Variants of an antibody Fv against tryptophan RNA-binding attenuation protein

The target was tryptophan RNA-binding attenuation protein from Bacillales.

Target sequence: MLADPVERAHQKRKVRKVSVTISTDDLELPCPHCNGEKYVILNEEKAACPKCDGRGVILTALGQTLLHFIKKHS

Starting Fv, with heavy (HC) and light (LC) chains each numbered sequentially: VH: QVQLVQSGAEVKKPGASVKVSCKAFGYTFTDYNIHWVRQAPGQGLEWVGWINPNSGYTNYAQKFQGRVTMTRDTSISTAYMELSRLRSDDTAVYYCAREEKYFDSLDIWGQGTMVTVSS VL: DIQMTQSPSSVSASVGDRVTIACRASESIEDYLNWYQQRPGKAPQLLIYAASLLESGVPSRFSGSGSGTDFTLTINSLQPEDFATYYCQQLFKDPGTFGGGTKLEIK

Predicted structure:
């Protein structure tokens, strides 16, 4: 009454499929330095926000995790 | 290979000024903000401010506003911090540190510059 | 300004112990919490960023957790080279601020 070794090995290799939807709101939040404006006033003129380099956003925890993974494996 | 190298120790009298340099090696200097952090003997870390080397934009802790000036020379990949009207409680090791822009962390630190203010 | 409250201020532990250090921010900093190790006479070194991500070259016995305002650094299986002072820190909003530090002494 022993299980088929091939069948048991097949079951151990079975991978659970996961599907995830990621939007930009999952990855980015407004830059707290410029409040999402992308610029600051420097010498009475607009200049790209020096904290976010004019992007207007910084990364969420998910965004930081993904970037870390990409940098680790690039 | 990536490193920040600071100028040597300084001894100053009260009322003088000090200018500490921080030279960057092994990376594109203008791509990363430079922070200055100090540590009085036996004390914790205290943030002084930062400079964006590309734009020259600076932001200082309020207690140093009006006494500190941060500058840079991009042609030699060097940041500077000048502290004026020195007093004895400015005695500290002054560090420069590079900010990784996506993670807002200080990933590379200079070796520190001891500034001693005494009569 | 965001105050960073770190505890304990010091801890004494043996090689092989598990040590936990807490850090609390006075307002949410999301996951933008850094941990630094400073050995005597040396500059600080980045240990953990984004609350839980290990800097390159940092041993896996170090881990970070938390988000928002409450954060923890854990050292599993403490080693002799781990005696140092540890600082939490945020740069999420100016002015950047550090915790008061935790001095870890190895018995």

All structures and effects on binding reported here were computed, and none was measured.

The first variant carried LC D31S in CDR-L1, where the aspartate lay against target A61. Predicted affinity increased, and this variant became the parent. The serine kept the A61 contact and added a hydrogen bond to target Q64. A small, neutral hydroxyl probably suited this helical surface better than a carboxylate, which is costly to shield from water.

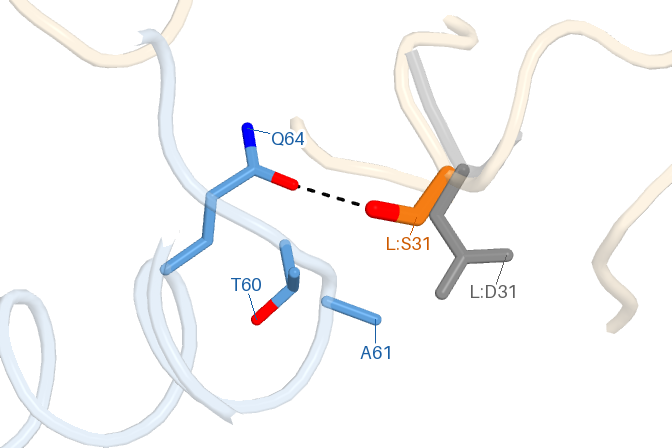
LC D31S is shown with the old side chain in gray, the new one in orange, and target T60, A61 and Q64 in blue. Only one of the repeated predictions is pictured each time, with dashes for its possible hydrogen bonds; the discussion ignores those that don't recur across predictions.

HC N33D altered a CDR-H1 asparagine that only grazed target P50. Predicted binding was essentially unchanged, and the parent was kept. The aspartate made the same marginal contact, suggesting that the added charge found no useful partner.

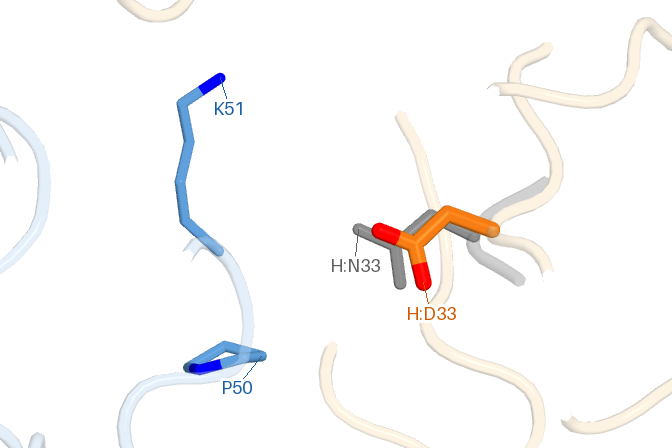
HC N33D is shown beside target P50 and K51.

LC A50V replaced a CDR-L2 alanine that rested against target Q64. The change was strongly disfavored by the calculation and was dropped. The complex could not be modelled reliably, so the valine's contacts were unknown. One possibility is that the space beside the target helix admitted a methyl group but not a branched side chain.

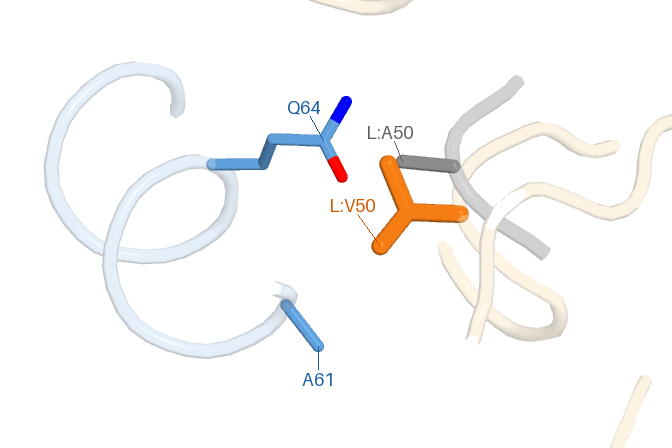
LC A50V is shown with target A61 and Q64.

In CDR-L3, LC D94S replaced an aspartate in slight contact with target H33. Predicted affinity stayed about level, and the change was not retained. The serine had no persistent partner, and LC F92 lost its packing against target L29. Neither contact appeared to contribute much.

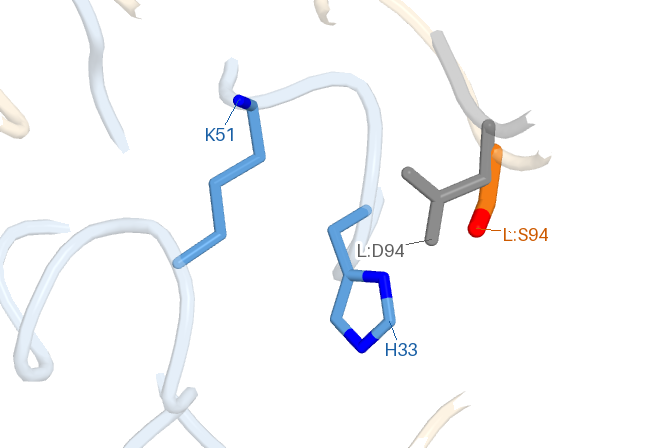
LC D94S is shown near target H33 and K51.

HC N52S changed a CDR-H2 asparagine that packed against target P50 and hydrogen-bonded to its backbone. This variant was expected to be a stronger binder and became the parent. The serine only brushed P50, HC Y57 gained packing against target L42, and the salt bridge from HC E100 to target K71 was lost. The smaller residue may have let the loop settle more comfortably, although the contacts alone did not explain the gain.

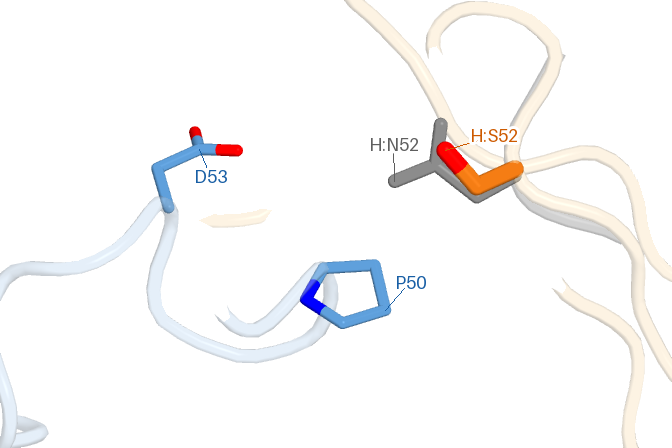
HC N52S is shown with target P50 and D53.

LC E30Y was made in CDR-L1, at a glutamate with no consistent target contact. The calculation showed no clear preference, so the parent stood. The tyrosine reached target L29, but this contact was perhaps too exposed to add much.

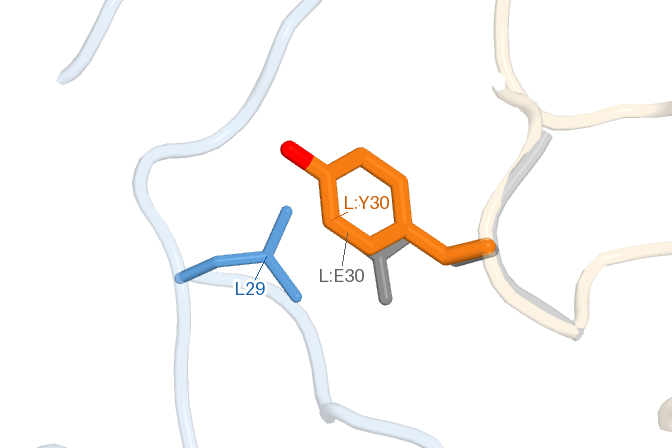
LC E30Y is shown next to target L29.

LC L91D replaced a CDR-L3 leucine whose backbone hydrogen-bonded to target K51. Predicted affinity decreased, and the leucine was kept. The aspartate made no lasting target contact. HC W50 gained packing against target K51, but HC Y57 lost target L42, and HC K101 lost both its packing and its salt bridge with target D53. A charge in place of a hydrophobic side chain may have disturbed the neighboring loops.

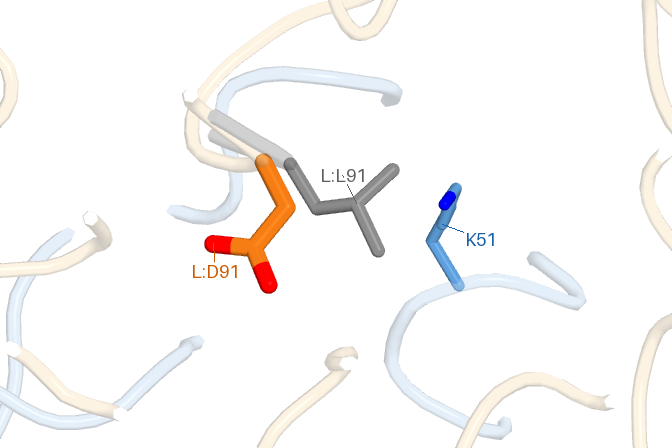
LC L91D is shown with target K51.

HC W50E exchanged the CDR-H2 tryptophan that lay against target P50 for glutamate. The change was predicted to weaken binding and was not carried forward. The glutamate did not engage the target steadily, and HC Y57 lost its hydrogen bond to target H33. Aromatic faces pack well against proline rings, and a flexible, charged side chain probably could not supply that surface.

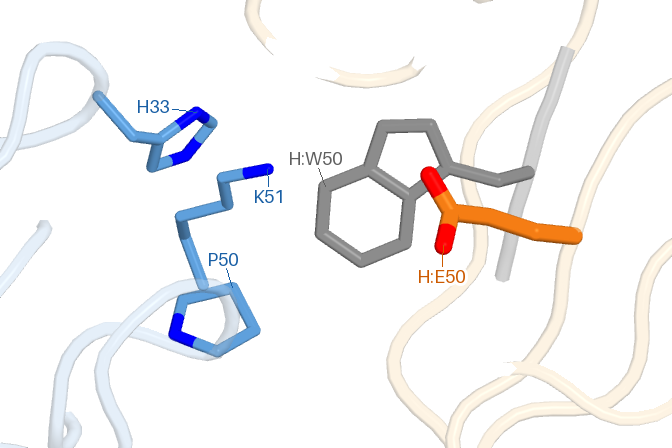
HC W50E is shown among target H33, P50 and K51.

LC L91I placed an isomer at the leucine whose backbone bonded to target K51. Predicted binding was similar to that of the parent, which was retained. The hydrogen bond disappeared, as did the packing of HC Y57 against target L42 and of HC K101 against target D53. LC L91D had shared these losses, so its penalty more likely arose from the added charge or the broken salt bridge.

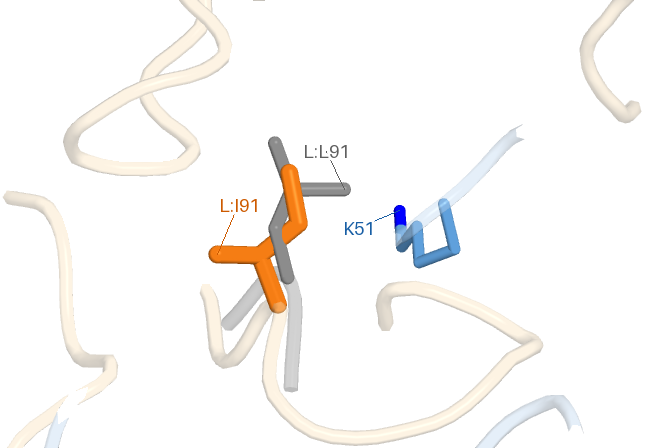
LC L91I is shown with target K51.

LC L53A shortened a CDR-L2 leucine that leaned on target H68. There was little effect on predicted affinity, and the parent remained. The alanine scarcely reached H68. The leucine may have been dispensable because HC F103 and LC Y49 also engaged that histidine.

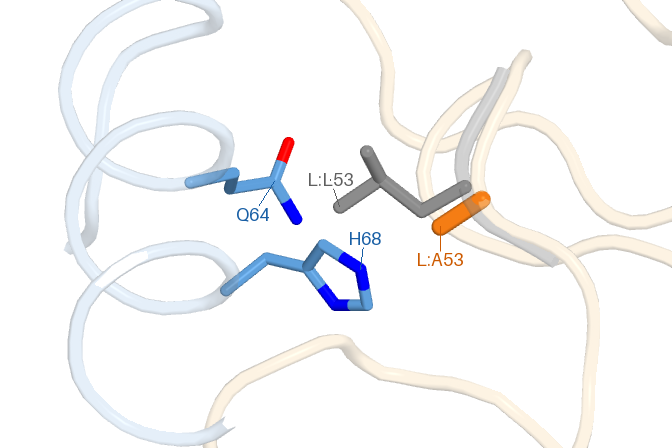
LC L53A is shown beside target Q64 and H68.

LC K93V changed a CDR-L3 lysine that packed against target P32. The variant was expected to bind about as well as the parent and was not adopted. Valine preserved the P32 contact, while HC Y57 lost its contact with target L42. The lysine therefore seemed to act through its hydrocarbon portion more than its charge.

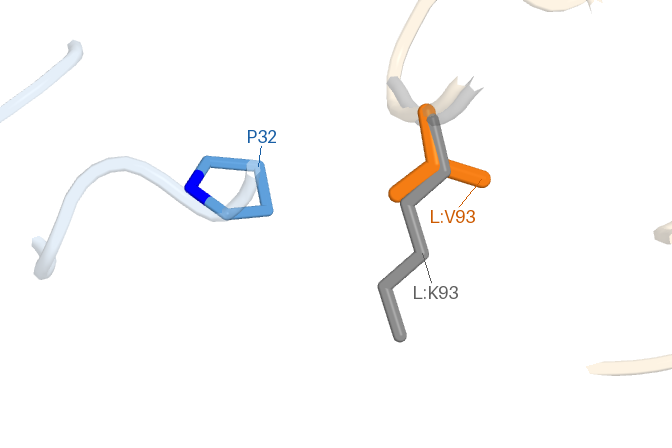
LC K93V is shown with target P32.

LC S31F put phenylalanine in place of the CDR-L1 serine, which in this parent's model simply rested on target A61. Predicted affinity decreased sharply, and the serine stayed. No dependable binding arrangement was obtained. The ring was plausibly too large for a position so near the target helix.

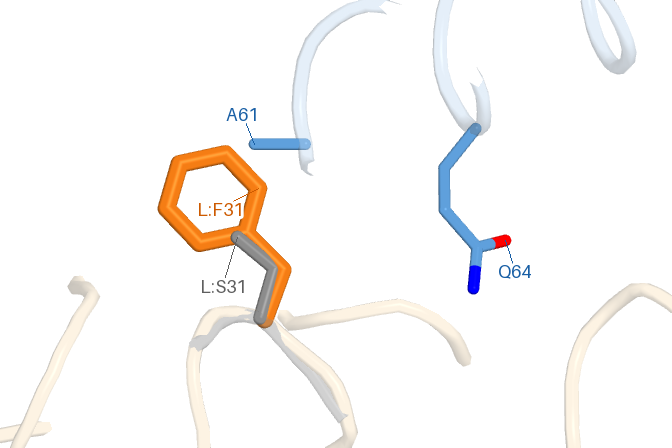
LC S31F is shown near target A61 and Q64.

LC S31P replaced the same serine, adjoining target A61, with proline. This variant was expected to be a weaker binder and was set aside. Proline maintained the A61 contact, HC E100 regained its salt bridge to target K71, and HC Y57 lost target L42. Compactness was apparently not enough, perhaps because proline constrains the backbone and cannot donate a hydrogen bond.

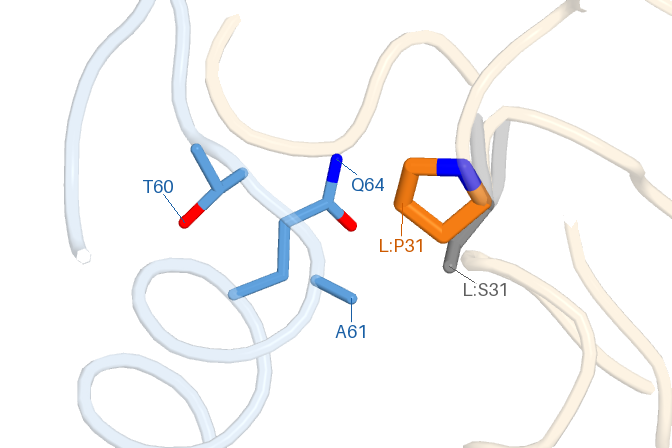
LC S31P is shown with target T60, A61 and Q64.

In CDR-H3, HC D104W replaced an aspartate that formed a salt bridge with target K51. The change was predicted to strengthen binding greatly, and the variant became the parent. The tryptophan packed against target P32, K51 and I58 and hydrogen-bonded to the K51 backbone. HC W50 and HC E99 also gained packing against K51, and the salt bridge from HC E100 to target K71 returned, while HC K101 lost packing against target D53. The indole probably covered a largely nonpolar patch that aspartate had left unfilled, with HC E99 still balancing the charge of target K51.

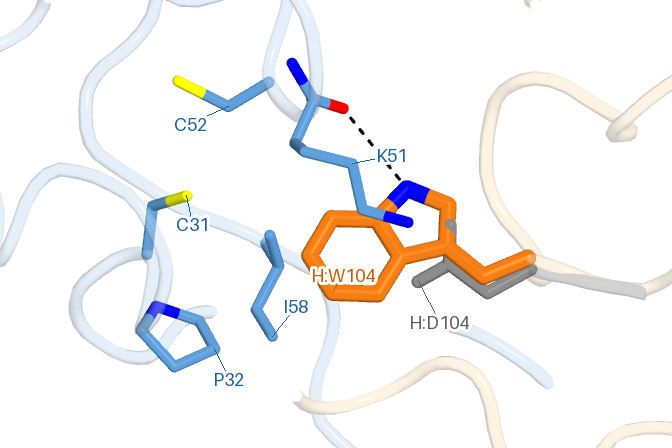
HC D104W is shown among target C31, P32, K51, C52 and I58.

HC K101N altered a CDR-H3 lysine that now only skimmed target K51 and D53. Predicted affinity hardly moved, and the parent was kept. The asparagine made faint contacts with target K51 and R55, and HC E99 lost its packing against K51. The position appeared to matter little in this background.

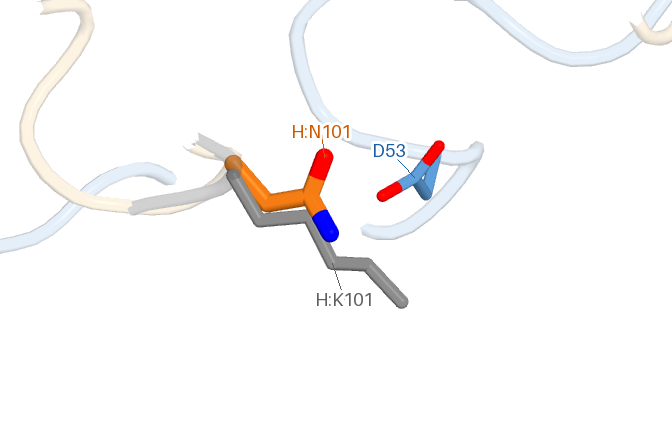
HC K101N is shown beside target D53.

The best design overall combined LC D31S, HC N52S and HC D104W. Its interface was modelled with confidence, and it was expected to be a much stronger binder than the starting Fv.

Final sequence: VH: QVQLVQSGAEVKKPGASVKVSCKAFGYTFTDYNIHWVRQAPGQGLEWVGWISPNSGYTNYAQKFQGRVTMTRDTSISTAYMELSRLRSDDTAVYYCAREEKYFWSLDIWGQGTMVTVSS VL: DIQMTQSPSSVSASVGDRVTIACRASESIESYLNWYQQRPGKAPQLLIYAASLLESGVPSRFSGSGSGTDFTLTINSLQPEDFATYYCQQLFKDPGTFGGGTKLEIK

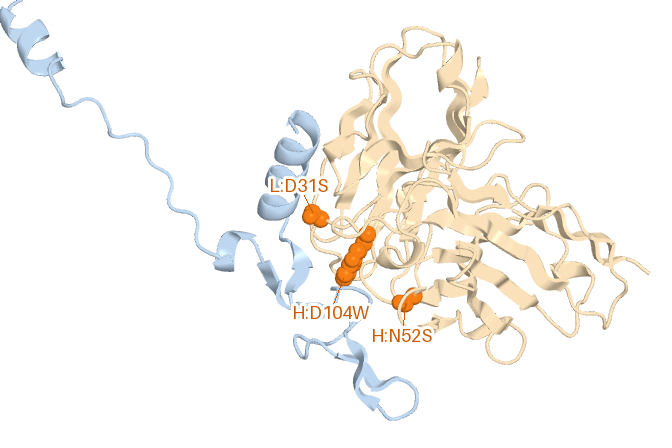
The whole final complex is shown with the target in pale blue, the binder in pale orange and the side chains that differ from the start as orange spheres.

Taken together, the predictions favored aromatic packing around the target loops bearing P32, P50 and K51. Tryptophan at HC 104 gave the largest gain, and tryptophan was preferred to glutamate at HC 50, while HC E99 supplied the counter-charge for target K51. Several positions that were never varied also carried the modelled interface. HC Y57 covered target H33, V40, L42 and P50, HC Y102 and HC F103 met the target helix around L67, and LC Y32 and LC F92 lay against target I58.

Elsewhere the predictions favored small side chains: serine at HC 52, and serine at LC 31 and alanine at LC 50 facing target A61 and Q64. Either leucine or isoleucine suited LC 91, and the changes tried at HC 33, HC 101 and LC 30, 53, 93 and 94 made little difference. The calculations argued against added bulk at LC 31 or LC 50, proline at LC 31, and acidic replacements for the hydrophobic residues at HC 50 and LC 91.